A tryptophan on a helix of the target, flanked by arginines and leucines, lies in the site that a 93-residue minibinder is modelled to cover. The target is an Imm5 family immunity protein from Actinomyces, or possibly one domain of it. Every structure and effect on binding here is computed, not measured.

Target: ASYRRRIELKMACVRRVQHYWEQHHPGDQRVSQMLDLTQRLVDGRETNTRKALKQAKKFRKDVWTDDSDCSDEDERATDTAYGAVFMVVSACSRDPYTDVTGPETNDIDLLPDSIETSYSCACAETGATNTSRVHQTDVPARRAFWLWYLDEAIPTVLTS

Starting binder: MSLKEFIRRAQEEAAAEIAEAEGEDKEEILADLKEAVENAPTEESLESLQRAFRAVLRLYGDPDTSEDDKEFYRYLFRNIFKTGVVEFYEPPN

Here is the predicted structure of the unmutated complex.
Amino acid sequence: ASYRRRIELKMACVRRVQHYWEQHHPGDQRVSQMLDLTQRLVDGRETNTRKALKQAKKFRKDVWTDDSDCSDEDERATDTAYGAVFMVVSACSRDPYTDVTGPETNDIDLLPDSIETSYSCACAETGATNTSRVHQTDVPARRAFWLWYLDEAIPTVLTS
Amino acid sequence: MSLKEFIRRAQEEAAAEIAEAEGEDKEEILADLKEAVENAPTEESLESLQRAFRAVLRLYGDPDTSEDDKEFYRYLFRNIFKTGVVEFYEPPN
Repeated sequence: ASYRRRIELKMACVRRVQHYWEQHHPGDQRVSQMLDLTQRLVDGRETNTRKALKQAKKFRKDVWTDDSDCSDEDERATDTAYGAVFMVVSACSRDPYTDVTGPETNDIDLLPDSIETSYSCACAETGATNTSRVHQTDVPARRAFWLWYLDEAIPTVLTS
Repeated sequence: MSLKEFIRRAQEEAAAEIAEAEGEDKEEILADLKEAVENAPTEESLESLQRAFRAVLRLYGDPDTSEDDKEFYRYLFRNIFKTGVVEFYEPPN
């Protein structure tokens, strides 16, 4: 129950921001594919976690860029993809803390594994990281994401 | 009881449970949770934190709750903590 509900909470976050990827990359089904893969992992219909991790890592590699010309739409789509990747990684582990050690995790984000998926999805909604300047940050969108997380996402998984 | 007093009590209870179950310093956990309440930018934020803490604490305290479910509830305490400390915080500028 703990494993399933932890991953369902992550899936809810990715579903909330999925449209940023799909609007910016019409016809690209890779976020939906990561959600389907995660569902199969949770249901025990996919048991080859090494293969699943390889698929997620390939998606992350394909999305990664050092592009200084990144538009707001590019950034939101990229953050959505990272959230979906981290969701699959977490679904491949029974340890809730597996995701916290990403190579670019700053000190404010060194928290439990949910911070990687939920944090990446919040960044997608916000258009910025938590360390970004206020004028670069959609503060109302960030607040709305976390209020939804507390008021709707968490209660939903508590009753599932 | 005031909303802030409820959250403070909920934070102390959650910090104690996390510290006991995971071998962490209760006072360090508690200091971070207190900072979140002091820095929350709106009453809406405080009300959402209260509802989330209350819901999880009720379930965690239920004597019929399994250890597997308690593990999930401790995970939720950390996510509620993260939200209160790092995500609602809005420094001037």

Binder helices 3 and 4 and the following loop face the target's W146 and its surroundings. All replacements are in the binder, and the residues they touch are the target's.

## Variant 1

A52K+E87K+E90F alters three contacts: A52 in helix 3 rests on target L150, E87 in helix 4 hydrogen-bonds to W146 and R142, and loop residue E90 pairs with R143. The variant ranks lower than the starting design and has no reliable placement. Losing acids beside target arginines may contribute, as may crowding at position 52.

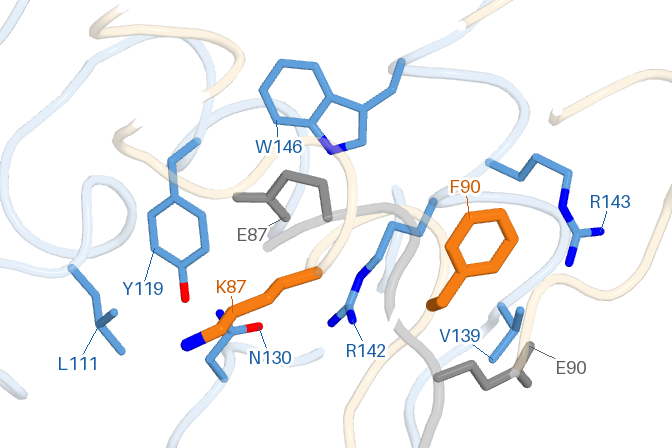
E87K and E90F near target R142, R143 and W146, with old side chains gray, new ones orange and target residues blue. Dashes in these pictures mark polar contacts in a single prediction; the description keeps to bonds found in a majority of the models.

## Variant 2

A10K+V85R changes residues in helices 1 and 4, neither in stable contact with the target. Predicted binding is stronger, and this becomes the running best. K10 makes no lasting contact, while R85 grazes target D107 and I108. Attraction to the aspartate is plausible, but neither replacement is isolated.

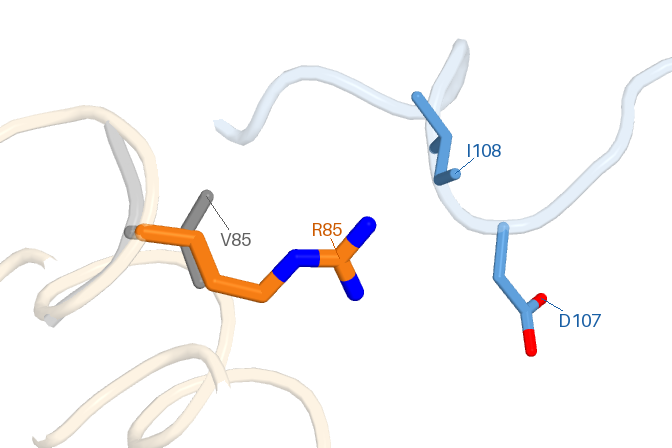
V85R beside target D107 and I108.

## Variant 3

R85I replaces the arginine that grazes D107 and I108. It ranks far lower, with no dependable pose. A positive charge may suit this spot, although such light contact hardly explains so large a drop, and the starting design accommodates valine here.

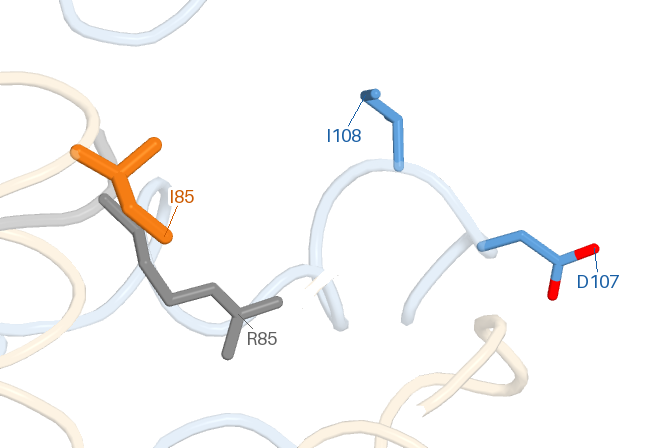
R85I with target D107 and I108.

## Variant 4

In S45G+A52F+E87K, S45 of helix 3 skims target R143 and L147, A52 rests on L150, and E87 hydrogen-bonds to W146. Predicted binding is much weaker, and the binder's placement is uncertain. Glycine may loosen the helix, phenylalanine may crowd L150, and lysine may repel nearby arginines.

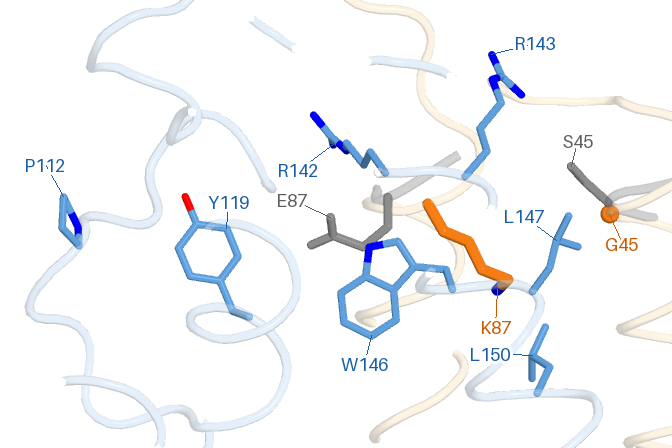
E87K and S45G near target R143, W146 and L147.

## Variant 5

T83I+V86E+Y89W affects T83, against target W146 and L150, V86, against L111, and loop residue Y89, just reaching R142. The variant ranks higher and becomes the running best. I83 adds Y149 to its partners, E86 brushes D109, and W89 brushes N130 and R142. Isoleucine plausibly suits this nonpolar patch better than threonine, though credit cannot be divided among the three.

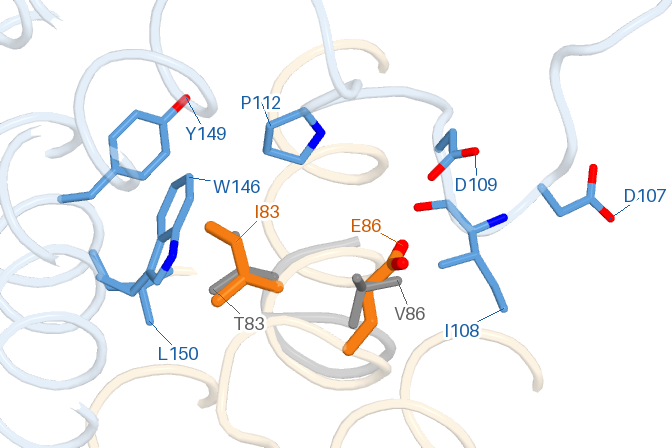
T83I and V86E with target D109, W146, Y149 and L150.

## Variant 6

R9E reverses a charge in helix 1, where the arginine has no regular target partner. It ranks worse than the running best. The glutamate has no partner either. Elsewhere, binder R78 leaves target L111 and E90 leaves V139, while Y75 and E86 gain contacts, so the effect appears indirect.

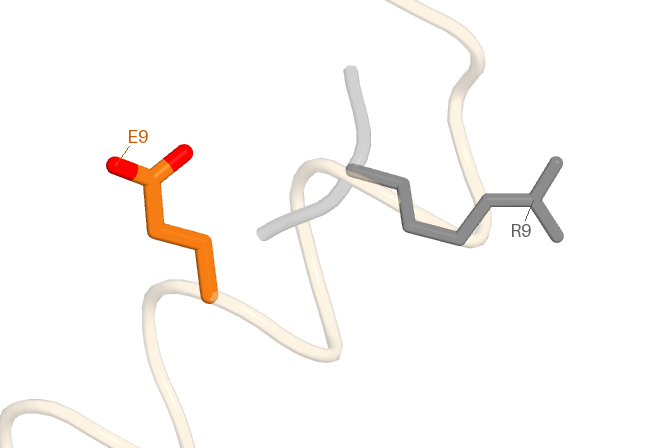
R9E, with the old binder overlaid on the new pose and no target residue close enough to draw.

## Variant 7

I7V+A40I+N79K+F88L combines two positions lacking steady contacts with N79, hydrogen-bonded to target Y149, and F88, lying across R143, W146, L147 and L150. Predicted binding is stronger, and all four are carried forward. K79 forms a salt bridge with E116, hydrogen-bonds to S118 and lies against Y149. L88 keeps the old partners except L150, while V7 and I40 gain none. The new charge pair is a likely contributor, but is not tested alone.

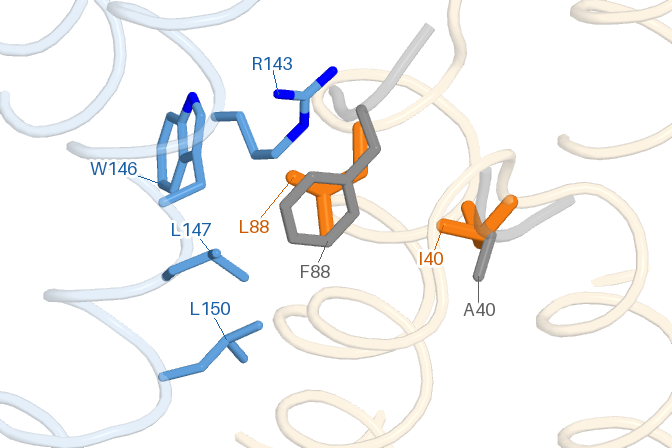
F88L and A40I near target R143, W146, L147 and L150.

## Variant 8

A52W+E71F+L88S replaces the alanine on target L150, a glutamate skimming S2 and P96, and the leucine on R143, W146 and L147. The variant ranks far worse and yields no trustworthy pose. Tryptophan may be too large at position 52, and serine too small and polar at 88.

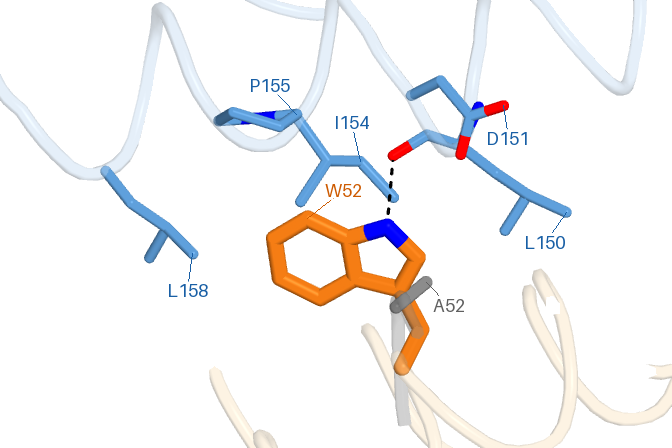
A52W near target L150, D151 and I154.

## Variant 9

E17I removes a helix 1 glutamate that has no consistent target contact. It ranks better and is adopted as the running best. The isoleucine also has no such contact, so the interface does not explain the gain.

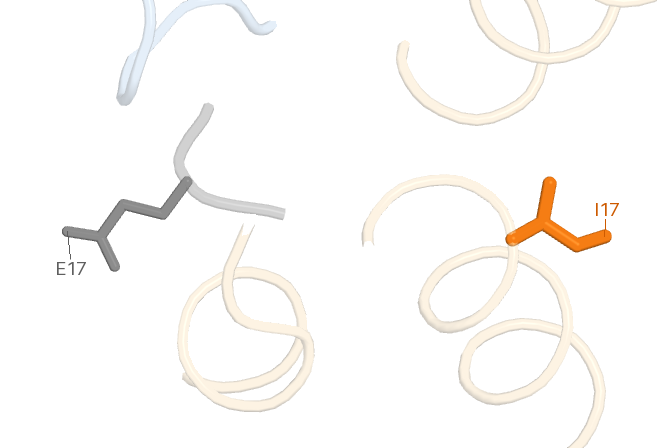
E17I, shown with the old binder superposed on the new pose and no target residue near enough to include.

## Variant 10

In S48K+E71R+R74Y+Y75M, S48 touches target L150 and hydrogen-bonds to D151, E71 skims S2 and P96, R74 has no steady partner, and Y75 leans on R6. The variant ranks lower. K48 pairs with D151 and R71 with D95, while Y74 and M75 touch only lightly. The binder moves, however, and its D69 loses the salt bridge to target R5. New charge pairs apparently do not make up for the displaced contacts.

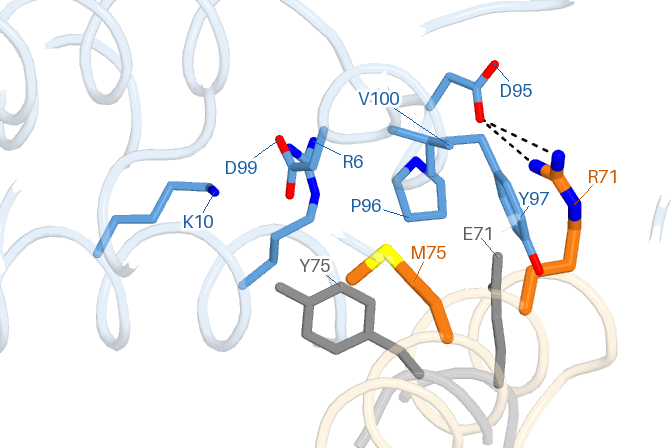
Y75M and E71R near target R6, D95, P96 and Y97.

## Variant 11

F72Y+P91E changes the helix 4 phenylalanine nestled among target S2, R5, R6, L9 and V157, and the loop proline on V139. Predicted binding is far weaker. The pose moves, Y72 retains only S2 and R6, E91 has no stable partner, and the D69 salt bridge breaks. The added hydroxyl may fit poorly near L9 and V157, though losing the proline could also matter.

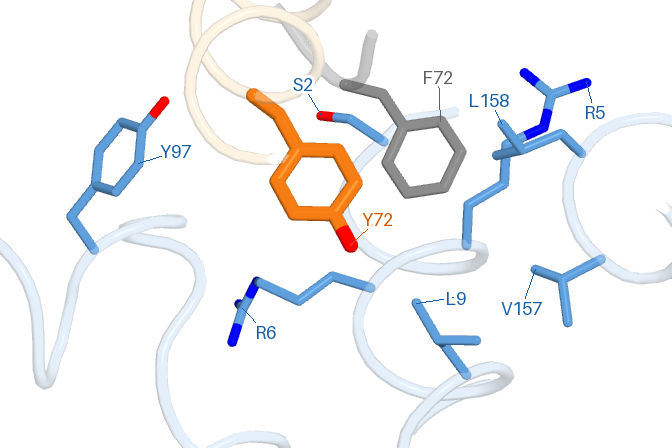
F72Y among target S2, R5, R6, L9 and V157.

## Variant 12

V56L+L76F+K79H involves V56, grazing target L158, L76, against I154 and L158, and K79, engaging E116, S118 and Y149. It ranks much lower, with no credible placement. The larger nonpolar residues may overfill the space near L158, and a mostly neutral histidine would pair poorly with E116.

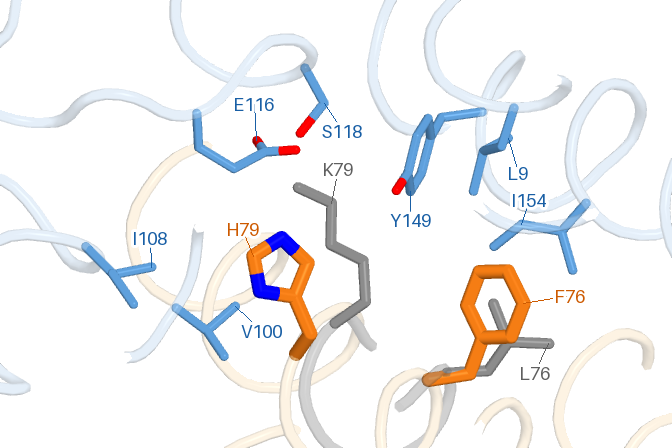
K79H and L76F near target E116, S118, Y149 and I154.

## Variant 13

R51Y replaces the helix 3 arginine paired with target D151. Predicted binding is weaker. The tyrosine rests on P155 instead, and binder E90 loses its salt bridge to R143. This single replacement suggests that the charge pair is worth more here than aromatic packing.

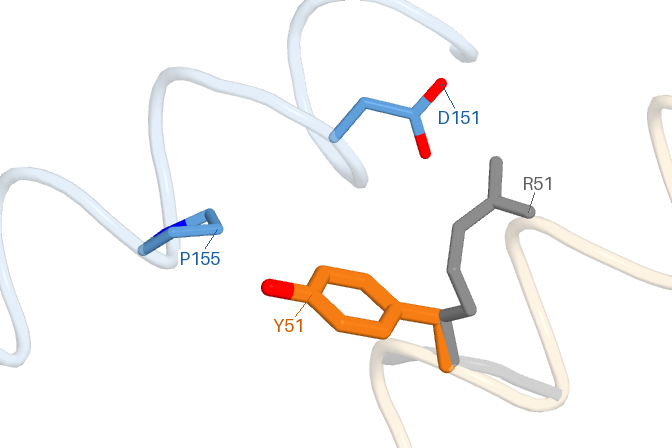
R51Y beside target D151 and P155.

## Variant 14

E71Q+K79Q neutralizes the glutamate skimming target S2 and P96 and the lysine paired with E116. The variant ranks far lower. Q71 still skims S2, and Q79 hydrogen-bonds to S118 and Y149 but forms no salt bridge. Hydrogen bonds alone seem a poor substitute, although position 71 may share responsibility.

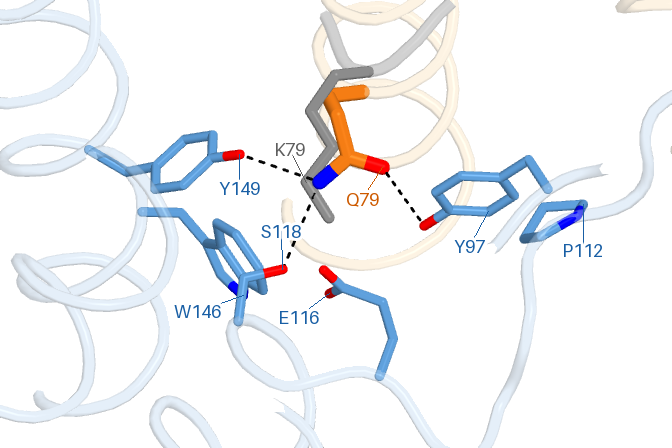
K79Q with target E116, S118 and Y149.

## Variant 15

F72S+I83A shrinks the ring seated among target S2, R5, R6, L9 and V157 and the isoleucine on W146, Y149 and L150. Predicted binding is much weaker. S72 reaches only S2, while A83 keeps its partners with less bulk. Binder D69, L76 and E87 also lose contacts, suggesting that the larger side chains help seat helix 4.

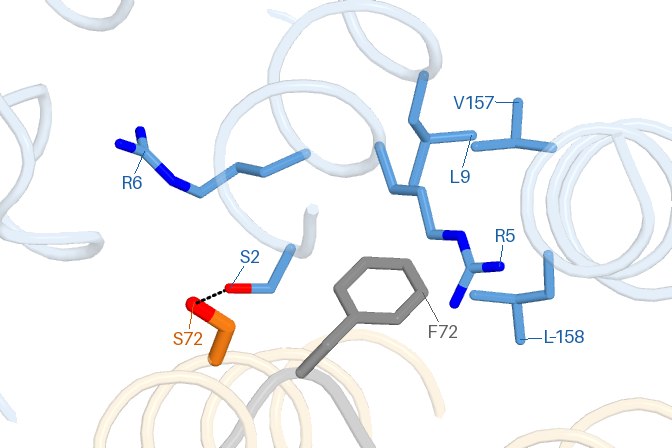
F72S near target S2, R5, L9 and V157.

## Variant 16

In E44K+F72L+K79R, E44 lies on target L147, F72 spans S2, R5, R6, L9 and V157, and K79 pairs with E116. The variant ranks worse. K44 keeps L147 and R79 keeps the salt bridge, but L72 reaches only S2 and R5 in a displaced pose. Leucine may fill the phenylalanine's site incompletely, though the three effects are not separable.

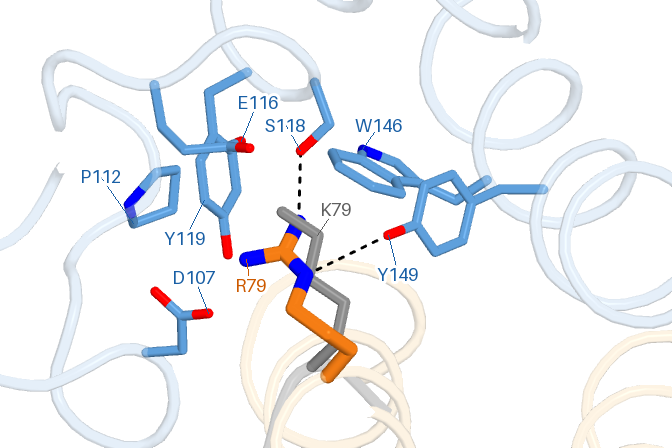
K79R with target E116, S118 and Y149.

## Variant 17

V56A+R74L+Y75Q+K82R alters V56, grazing target L158, R74, without a regular partner, Y75, leaning on R6, and K82, skimming D113, S114 and Y119. It ranks far worse. Q75 lies on Y97, and the other three have no stable contacts. The binder shifts and F72 loses target L9 and V157, suggesting that the original residues help position that ring.

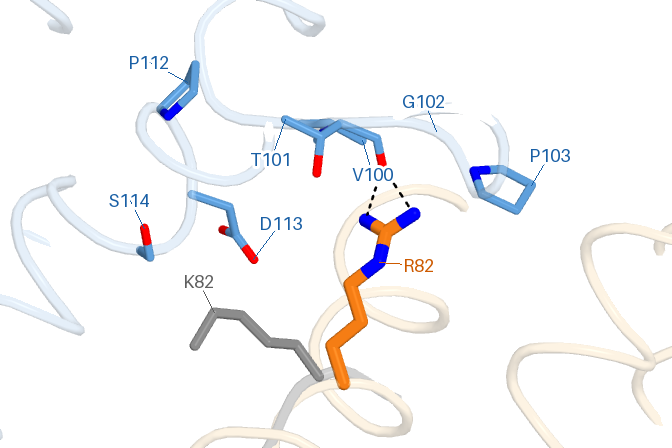
K82R near target P112, D113 and S114.

## The final design

The overall best is variant 9, which ranks far higher than the start and has a confidently predicted interface. It carries I7V+A10K+E17I+A40I+N79K+T83I+V85R+V86E+F88L+Y89W.

Final binder: MSLKEFVRRKQEEAAAIIAEAEGEDKEEILADLKEAVENIPTEESLESLQRAFRAVLRLYGDPDTSEDDKEFYRYLFRKIFKIGREELWEPPN

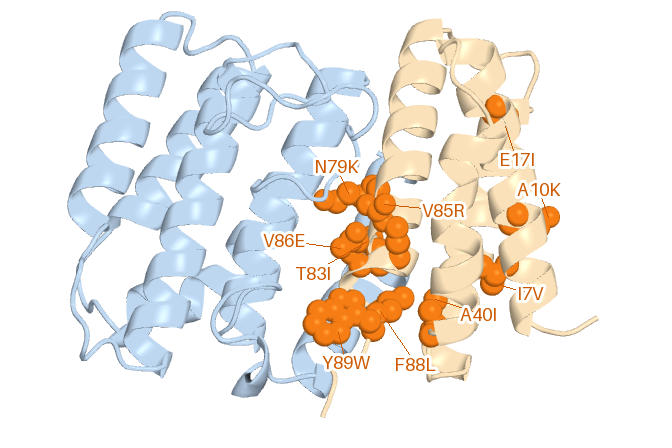
The final complex, with the target pale blue, the binder pale orange and side chains differing from the start as orange spheres.

The predictions favor a nonpolar binder face along target W146, Y149, L150, I154 and L158, supplied by L49, A52, L59, L76, I80 and I83. They favor phenylalanine at binder position 72, reaching target L9 and V157, with Y75 on R6. Around this core, they favor complementary charges: R51 for target D151, K79 for E116, D69 for R5, E90 for R143 and R85 near D107. Binder E87 adds a hydrogen bond to W146.

Single replacements argue against tyrosine at 51, isoleucine at 85 and glutamate at 9. Evidence from combined replacements is less certain, but it disfavors bulk at 52, lysine at 87, a neutral residue at 79, and tyrosine, serine or leucine at 72.